# Changing an antibody against a Phyllobacterium DUF982 protein

The target, a DUF982 domain-containing protein from Phyllobacterium: MRRLRFESVTVETRHVGRYRVIASVDAAADFLAHDWPTEKGPIHLRARIACLDALENALSADEAREAFIEAAKESGILIRDDR

The starting binder, an antibody Fv: VH: DVQLQESGPSLVKPSQTLSLTCSVTGDSKKTGDISWIRKFPGNRLEYMGYVEYNGDAFYNPSLKSRISITRDTSKNQYYLDLNSVTTEDTATYYCANLRLDYWGQGTLVTVSA VL: DIVLTQSPATLSVTPGNSVSLSCRASQSVGNYVHWYQQKSHESPRLLIKFASVLESGIPSRFSGSGSGTDFTLSINSVETEDFGMYFCQQIYSPPLTFGGGTKLEIK

In silico complex, binder last:
């Protein structure tokens, strides 16, 4: 229940050439909170809240995934949307 | 669950710094980021800003350089400092978590000569 | 800043009747709107998340709808405990602004 899986998203990390595969709301929330590699724009906070509320069943995993992708696009770290 | 409580002076003189503390107890995963909100006479709410777990803070531009939001992770306390206050800063001040589903009870601060 | 305009400012209602409260955003905010209730001498209470999702513990007579710029909080069959202030908030872009509020009072 808490994991809330979704089709994976690959993002850049702080280390050039190193990527992270994110396939759950838990993993997205953790990456947003602790591992974000770049400047945070307004979409980062939106994604933080979306993922937290998905863990509380207030959003679907796909809605949280979409918010995460938009934050990753804003920060220029989206590598692959594996949908 | 999570409990938040504001503390600090109820009366501050104009031009002084208003300083408040938010003490947080309960589940630390839900309280890593803390927001400050105030309610003016006349029921207008203003989101003042928030501080993230790592200490990065974000402020409402309306408060610009007057505001500082900080934390002490060893005490699980969060601080609001508002410099150069005027009577227009009279309000009830709340701390809350990032999702705004947990709020402190609020503390009324009056700015008066 | 994203401005939220709530209307009406005051809404008088006889208990048992239903009401709708409006919140309009100055730009599209998707479904990123929360609703809060605040009774006298209490802290705000989260009612509705993401325009339409009822917070746990909130009575089912409360509901929310809307997306983009226009949002509605509905209370079916108002009870005496529902009187107080209602605020919308956008969580789309910092600063996370609130609407000016609607006061729900007994007619």
């Amino acid at each position: 229940m808490r994991r809330l899986r979704f089709e994976s998203v690959t993002v850049e990390t702080r280390h050039v050439g190193r990527y992270r595969v994110i396939a759950s709301v838990d993993a997205a929330a953790d990456f947003l909170a602790h591992d974000w590699p770049t400047e945070k724009g307004p979409i980062h906070l939106r994604a933080r809240i979306a993922c937290l509320d998905a863990l509380e069943n207030a959003l679907s995993a796909d809605e949280a995934r979409e918010a995460f992708i938009e934050a990753a696009k804003e920060s220029g770290i989206l590598i692959r949307d594996d949908r | 669950d999570v409990q938040l409580q504001e503390s600090g002076p109820s009366l501050v003189k104009p031009s002084q710094t208003l300083s408040l503390t938010c003490s947080v107890t309960g589940d630390s995963k839900k309280t890593g980021d803390i927001s400050w909100i105030r309610k003016f006479p006349g029921n207008r709410l203003e989101y003042m800003g928030y501080v993230e777990y790592n200490g990065d803070a974000f402020y409402n531009p309306s408060l610009k350089s007057r505001i500082s939001i900080t934390r002490d992770t060893s005490k699980n306390q969060y601080y609001l400092d508002l410099n150069s206050v005027t009577t227009e800063d009279t309000a009830t001040y709340y701390c809350a978590n990032l999702r705004l589903d947990y709020w402190g009870q609020g503390t009324l601060v009056t700015v008066s000569a | 800043d994203i401005v939220l305009t709530q209307s009406p400012a005051t809404l008088s209602v006889t208990p048992g009747n239903s009401v709708s409260l409006s919140c309009r955003a100055s730009q599209s905010v998707g479904n990123y709107v929360h609703w809060y209730q605040q009774k006298s001498h209490e802290s705000p209470r989260l009612l509705i998340k993401f325009a339409s999702v009822l917070e746990s513990g909130i009575p089912s007579r409360f509901s929310g709808s809307g997306s983009g710029t226009d949002f509605t909080l509905s209370i079916n069959s108002v009870e005496t405990e529902d009187f107080g202030m209602y605020f919308c908030q956008q969580i789309y872009s910092p600063p996370l602004t609130f609407g000016g509020g609607t006061k729900l009072e007994i007619k």

The site is mostly helical. Target Leu45, Ile49 and Leu52 offer a hydrophobic surface, bordered by charged Lys40, Arg46, Arg48 and Asp53. At the start, heavy Asp33 and Glu52 pair with target Arg48, Glu52 also reaches target Lys40, and heavy Arg99 and light Lys49 pair with target Asp53.

Every structure and outcome here is computed, with nothing measured in a lab. Binder residues are marked heavy or light and numbered sequentially along each chain. Each mutant is made from, and compared with, the best design so far, called the working design.

## Heavy Asn54Glu and Asp56Glu

How do heavy Asn54Glu and Asp56Glu affect recognition of the target?

Prediction: Recognition improves. Both original CDR-H2 residues only graze target Lys40. Now heavy Glu54 hydrogen-bonds to target His34, and heavy Glu56 forms a salt bridge with target Lys40. Glutamate's longer reach probably helps, though neither change is tested alone. Both enter the working design.

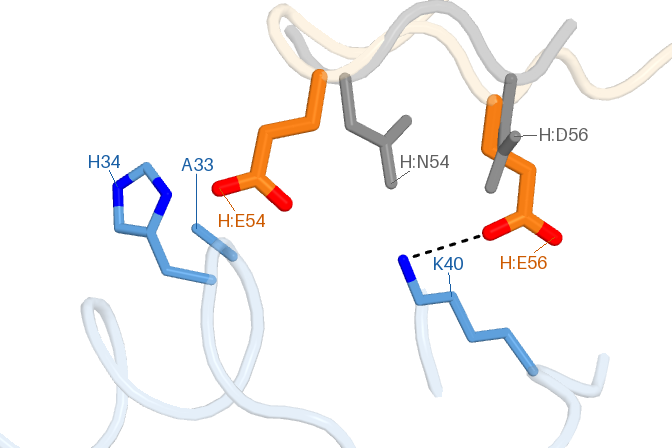
Heavy Asn54Glu and Asp56Glu, with old side chains in gray, new ones in orange, and target Ala33, His34 and Lys40 in blue. Here and below, any dashes link polar atoms that lie close in one sampled model; the discussion ignores those that don't recur across predictions.

## Light Val33Leu

What does light Val33Leu do to binding?

Prediction: It strengthens binding. Neither side chain at this CDR-L1 position keeps a steady contact with the target, so the contacts do not explain the gain. The leucine is kept.

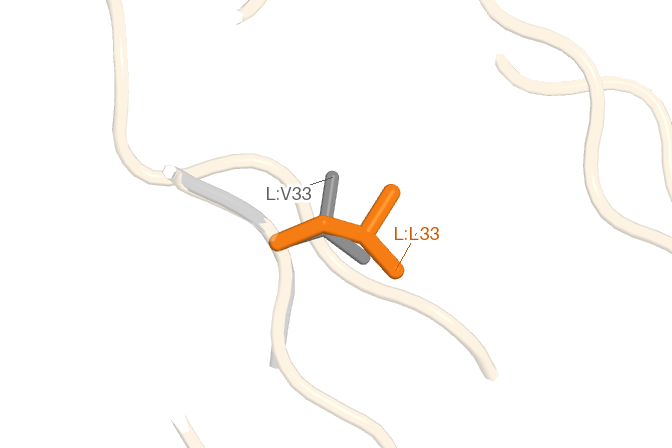
Light Val33Leu, with no target residue near enough to draw.

## Heavy Leu98Asn and Arg99Val, light Tyr92Ser

Are heavy Leu98Asn and Arg99Val, with light Tyr92Ser, deleterious to binding?

Prediction: Yes, severely. In the working design, heavy Leu98 rests against target Leu45 and Arg48, heavy Arg99 meets target Leu52 and pairs with Asp53, and light Tyr92 holds target Arg46. The mutant cannot be reliably placed on the target, perhaps because it gives up both hydrophobic surface and charge. It is discarded.

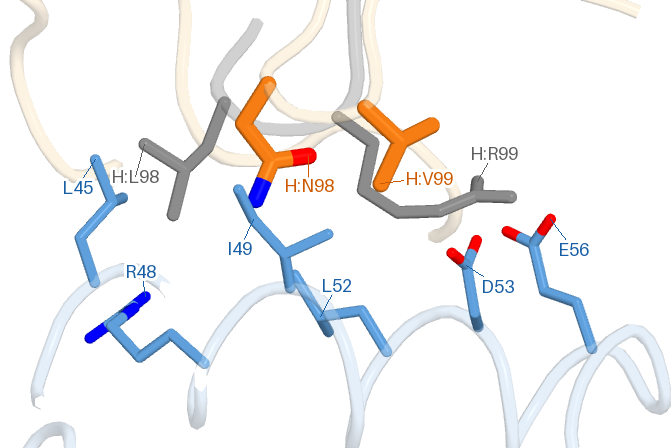
Heavy Leu98Asn and Arg99Val near target Leu45, Arg48, Leu52 and Asp53.

## Light Val53Ile

What effect does light Val53Ile have on recognition?

Prediction: Recognition suffers greatly. Both side chains lie against target Ala58, but a hydrogen bond between light Asn31 and target Glu63 disappears. The extra methyl group may shift the light chain's fit. Valine stays.

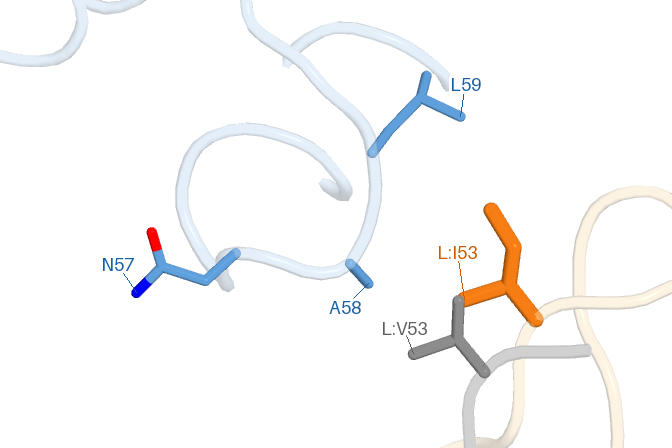
Light Val53Ile beside target Asn57, Ala58 and Leu59.

## Heavy Tyr53Glu, light Val53Thr

What do heavy Tyr53Glu and light Val53Thr do to binding?

Prediction: They strengthen it. Light Thr53, about valine's size but carrying a hydroxyl, keeps the contact with target Ala58 and adds a hydrogen bond to its backbone. Heavy Glu53 just brushes target His34, whereas the tyrosine has no stable contact. The new bond is a plausible cause, but the changes are not separated. Both carry forward.

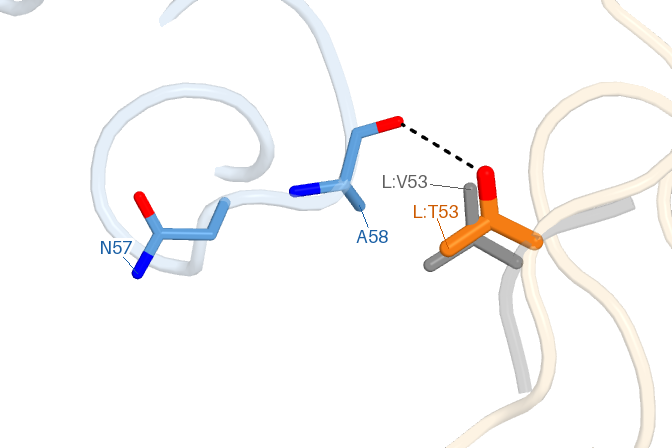
Light Val53Thr beside target Asn57 and Ala58.

## Heavy Glu52Met, light Tyr92Gln

Do heavy Glu52Met and light Tyr92Gln harm binding?

Prediction: Yes, badly. Methionine cannot make heavy Glu52's salt bridges to target Lys40 and Arg48, and glutamine replaces the aromatic residue beside target Arg46. Either could matter, but no dependable bound structure emerges to tell. Neither change is kept.

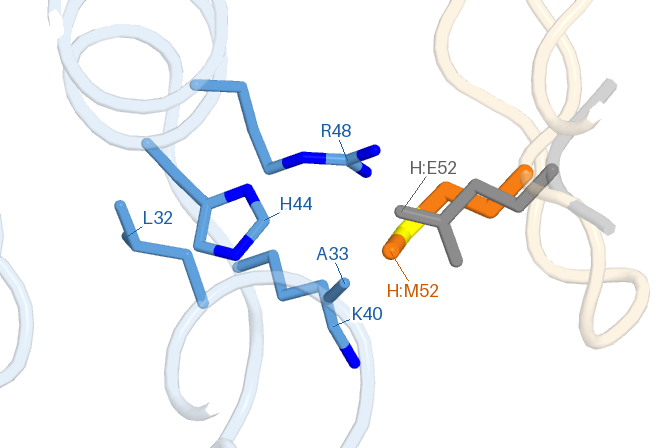
Heavy Glu52Met among target Lys40, His44 and Arg48.

## Heavy Phe58Asn and Arg99Gly, light Leu96Trp

How does recognition respond to heavy Phe58Asn and Arg99Gly with light Leu96Trp?

Prediction: It suffers greatly. Beforehand, heavy Phe58 contacts target Lys40, heavy Arg99 pairs with target Asp53, and light Leu96 meets target Leu45. Glycine removes the charge and tryptophan may crowd the helix, although the mutant's placement is too uncertain to read contacts from. The working design stands.

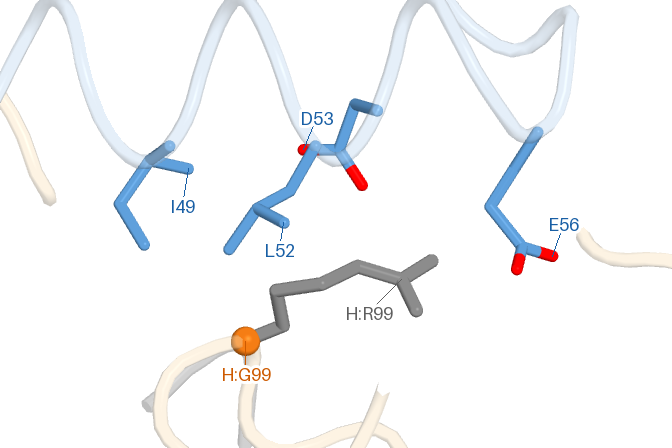
Heavy Arg99Gly near target Ile49, Leu52, Asp53 and Glu56.

## Heavy Leu98Phe, light Phe50His

What happens to binding with heavy Leu98Phe and light Phe50His?

Prediction: It weakens sharply. Heavy Phe98 adds target Ile49 and Leu52 to the leucine's contacts. Light His50 hydrogen-bonds to target Asp53 but leaves Ala58, and light Lys49 loses its salt bridge to that aspartate. The new contacts apparently fail to make up for the losses, and both changes are dropped.

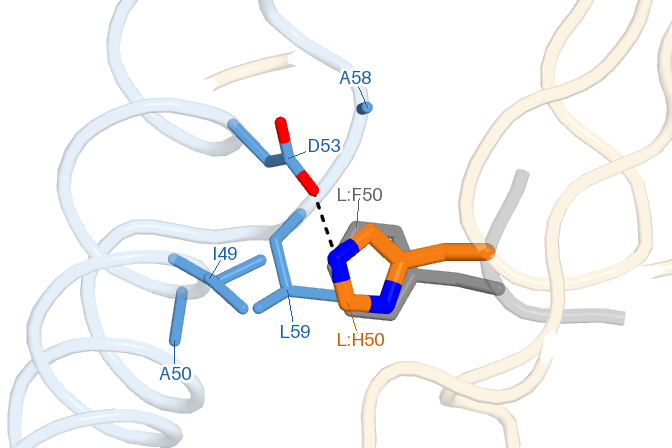
Light Phe50His with target Asp53, Ala58 and Leu59.

## Light Ser93Thr and Pro94Leu

Are light Ser93Thr and Pro94Leu deleterious to binding?

Prediction: No, they are advantageous. Light Leu94 keeps proline's contacts with target Pro42 and Leu45 and adds a backbone-to-backbone hydrogen bond with Pro42, plausibly using the amide hydrogen that proline lacks. Light residue 93 remains at the fringe. Heavy Phe58 parts from target Lys40 and light Phe50 from target Ala58, yet both changes join the working design.

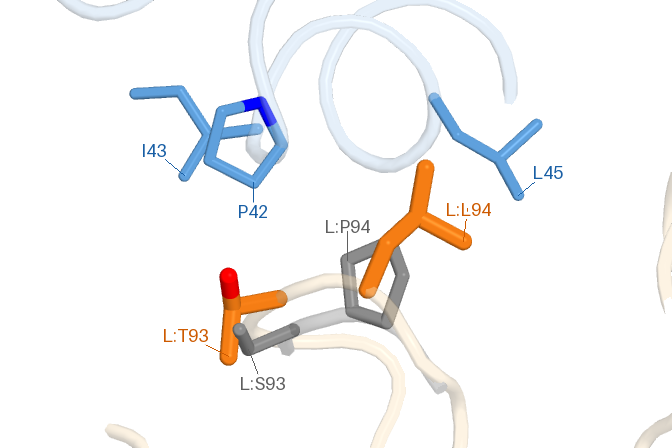
Light Ser93Thr and Pro94Leu beside target Pro42, Ile43 and Leu45.

## Heavy Arg99Trp, light Phe50Tyr

How do heavy Arg99Trp and light Phe50Tyr affect recognition?

Prediction: Recognition suffers. Heavy Trp99 lies against target Ile49 and Leu52 but cannot replace arginine's salt bridge to Asp53. Light Tyr50 gains a hydrogen bond to that aspartate, while light Thr53 loses its bond to target Ala58. A neutral donor may be a poor substitute for a charge. Neither change stays.

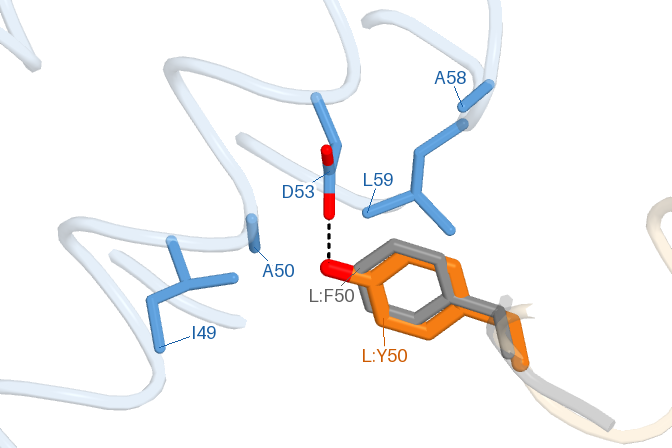
Light Phe50Tyr with target Ile49, Asp53 and Leu59.

## Light Thr93Ser

What does light Thr93Ser do to binding?

Prediction: Nothing notable; binding holds steady. Serine settles against target Pro42, where threonine only skims Pro42 and Ile43. This reversion suggests that light Pro94Leu supplies the earlier gain. The working design retains threonine.

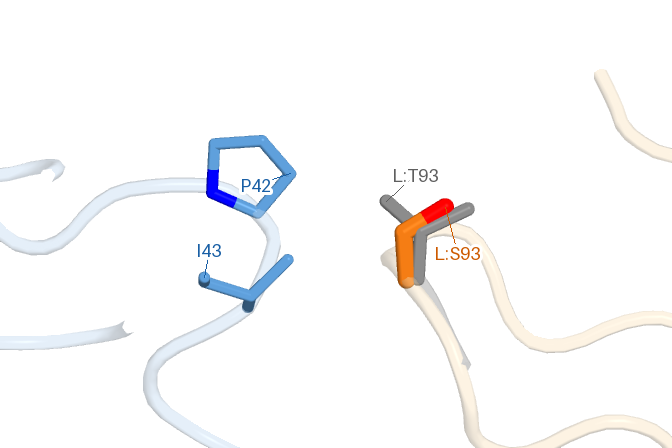
Light Thr93Ser beside target Pro42 and Ile43.

## Heavy Arg99His, light Tyr92Arg

Is combining heavy Arg99His with light Tyr92Arg harmful to binding?

Prediction: Yes, very. The complex cannot be modelled with confidence, so the reasons are inferred. Shorter, mostly neutral histidine is unlikely to preserve the salt bridge to target Asp53, and light Arg92 would put a positive charge where tyrosine meets target Arg46. The mutant is set aside.

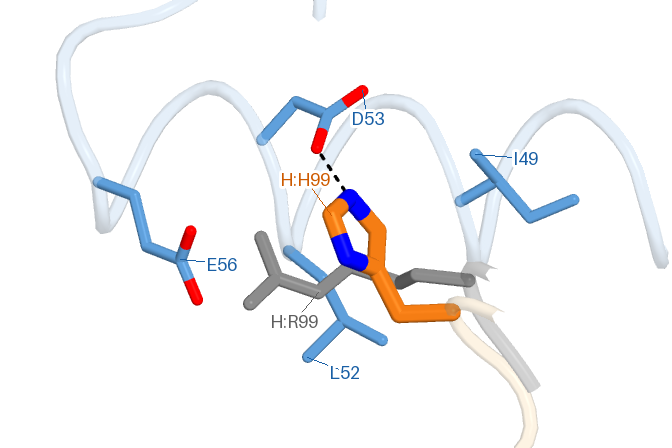
Heavy Arg99His near target Leu52, Asp53 and Glu56.

## Light Thr93Asn

What is the effect of light Thr93Asn on recognition?

Prediction: Recognition suffers greatly. Asparagine, like threonine, makes only glancing contact with target Pro42 and Ile43, which leaves the drop unexplained. Threonine remains.

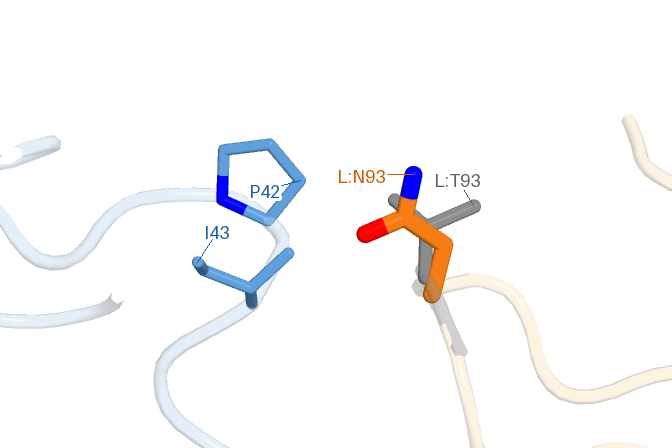
Light Thr93Asn beside target Pro42 and Ile43.

## Heavy Tyr50Lys and Glu54Arg

What do heavy Tyr50Lys and Glu54Arg do to binding?

Prediction: They weaken it drastically. Heavy Tyr50 sits against target Leu45, whereas lysine brings a like charge close to target Arg48, which loses its salt bridge with heavy Glu52. Heavy Arg54 touches target His34 without glutamate's hydrogen bond, though heavy Glu53 gains one. Repulsion probably contributes, and both changes are rejected.

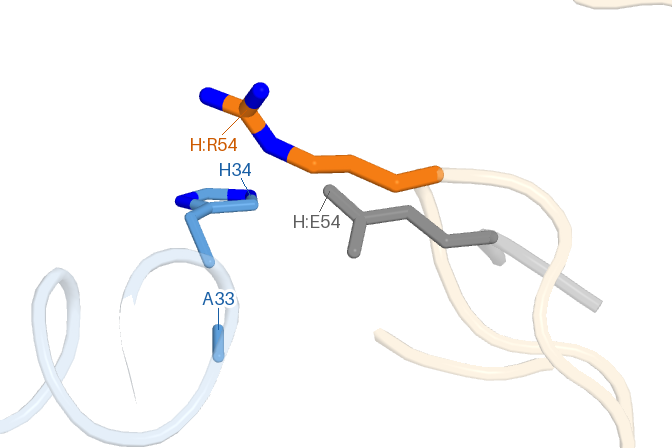
Heavy Glu54Arg beside target Ala33 and His34.

## Light Phe50Leu and Ile91Leu

Are light Phe50Leu and Ile91Leu deleterious to binding?

Prediction: Yes, strongly. Light Leu91 still meets target Ile49, and light Leu50 keeps target Leu59 but loses Asp53. Also gone are light Lys49's salt bridge and the hydrogen bonds from light Thr53 and Leu94 to the target backbone. These mild-looking swaps may unseat the light chain, and neither is kept.

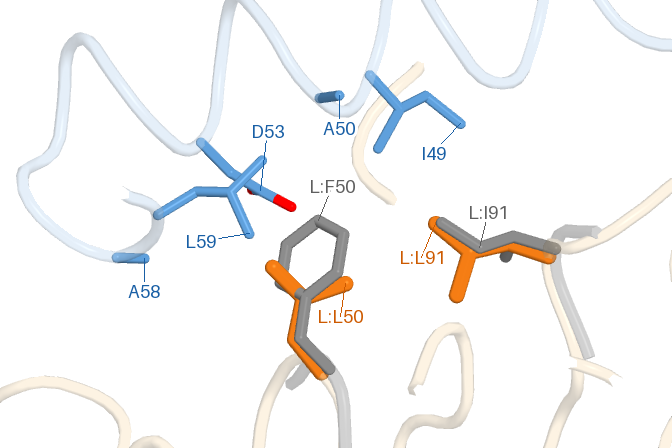
Light Phe50Leu and Ile91Leu with target Ile49, Asp53 and Leu59.

## Heavy Leu100Phe, light Asn31Ile and Tyr92Gly

How does heavy Leu100Phe, with light Asn31Ile and Tyr92Gly, affect recognition?

Prediction: Recognition improves. Unlike the leucine, heavy Phe100 reaches target Ile49. Heavy Leu98 and light Phe50 close in on it too, and Leu98 also gains target Leu52. Light Gly92 loses tyrosine's packing against target Arg46 but keeps the backbone hydrogen bond, while light residue 31 stays peripheral.

Tighter enclosure of target Ile49 may outweigh the losses: heavy Glu52's bridge to target Arg48, and the contacts of light Leu94 and Leu96 with target Leu45. No single change can be credited, and all three are kept.

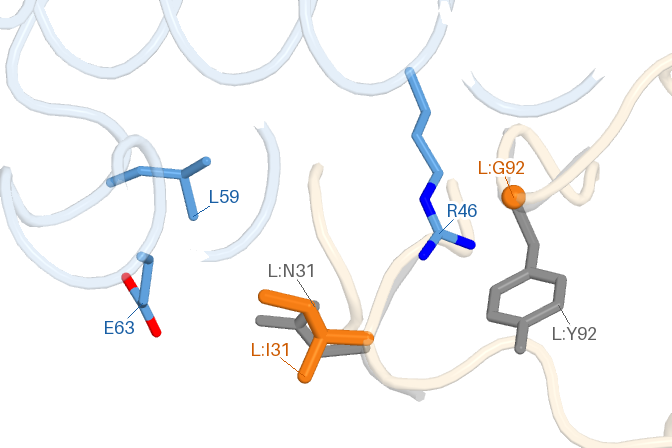
Light Tyr92Gly and Asn31Ile with target Arg46, Leu59 and Glu63.

## The final design

The best design overall: VH: DVQLQESGPSLVKPSQTLSLTCSVTGDSKKTGDISWIRKFPGNRLEYMGYVEEEGEAFYNPSLKSRISITRDTSKNQYYLDLNSVTTEDTATYYCANLRFDYWGQGTLVTVSA VL: DIVLTQSPATLSVTPGNSVSLSCRASQSVGIYLHWYQQKSHESPRLLIKFASTLESGIPSRFSGSGSGTDFTLSINSVETEDFGMYFCQQIGTLPLTFGGGTKLEIK

It carries heavy Tyr53Glu, Asn54Glu, Asp56Glu and Leu100Phe, plus light Asn31Ile, Val33Leu, Val53Thr, Tyr92Gly, Ser93Thr and Pro94Leu. Its interface is confidently modelled, and it is predicted to bind far better than the starting antibody.

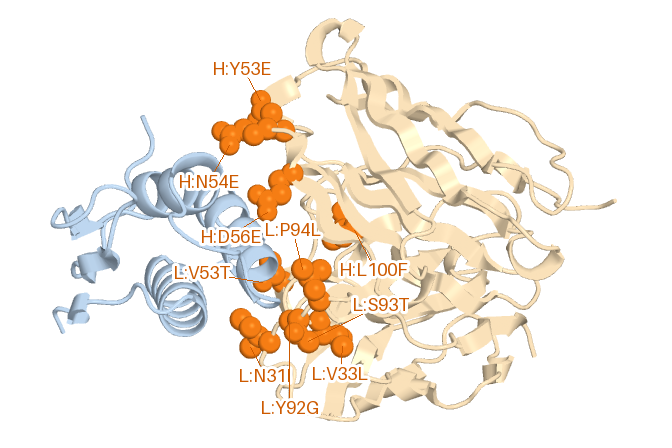
The final complex, with the target in pale blue, the binder in pale orange and changed side chains as orange spheres.

## What this target wants

The predictions favor a hydrophobic center with matched charges on either side. Heavy Tyr50, Leu98 and Phe100, with light Phe50 and Ile91, cover target Leu45, Ile49 and Leu52. Acidic side chains at heavy 33, 52, 54 and 56 serve target Arg48, Lys40 and His34, while positive heavy Arg99 and light Lys49 hold target Asp53.

At the edges, they favor hydrogen bonds involving backbone. Small, polar threonine at light 53 engages target Ala58, and leucine in place of proline at light 94 engages target Pro42. Light 92 bonds to target Arg46 even as glycine, with light Tyr32 supplying aromatic packing.

The predictions argue against isoleucine at light 53 and asparagine at light 93, each tested alone. Replacing heavy Arg99, heavy Glu52, heavy Leu98 or light Phe50 also looks risky, as does adding positive charge near target Arg46 or Arg48, although that evidence comes only from combined changes.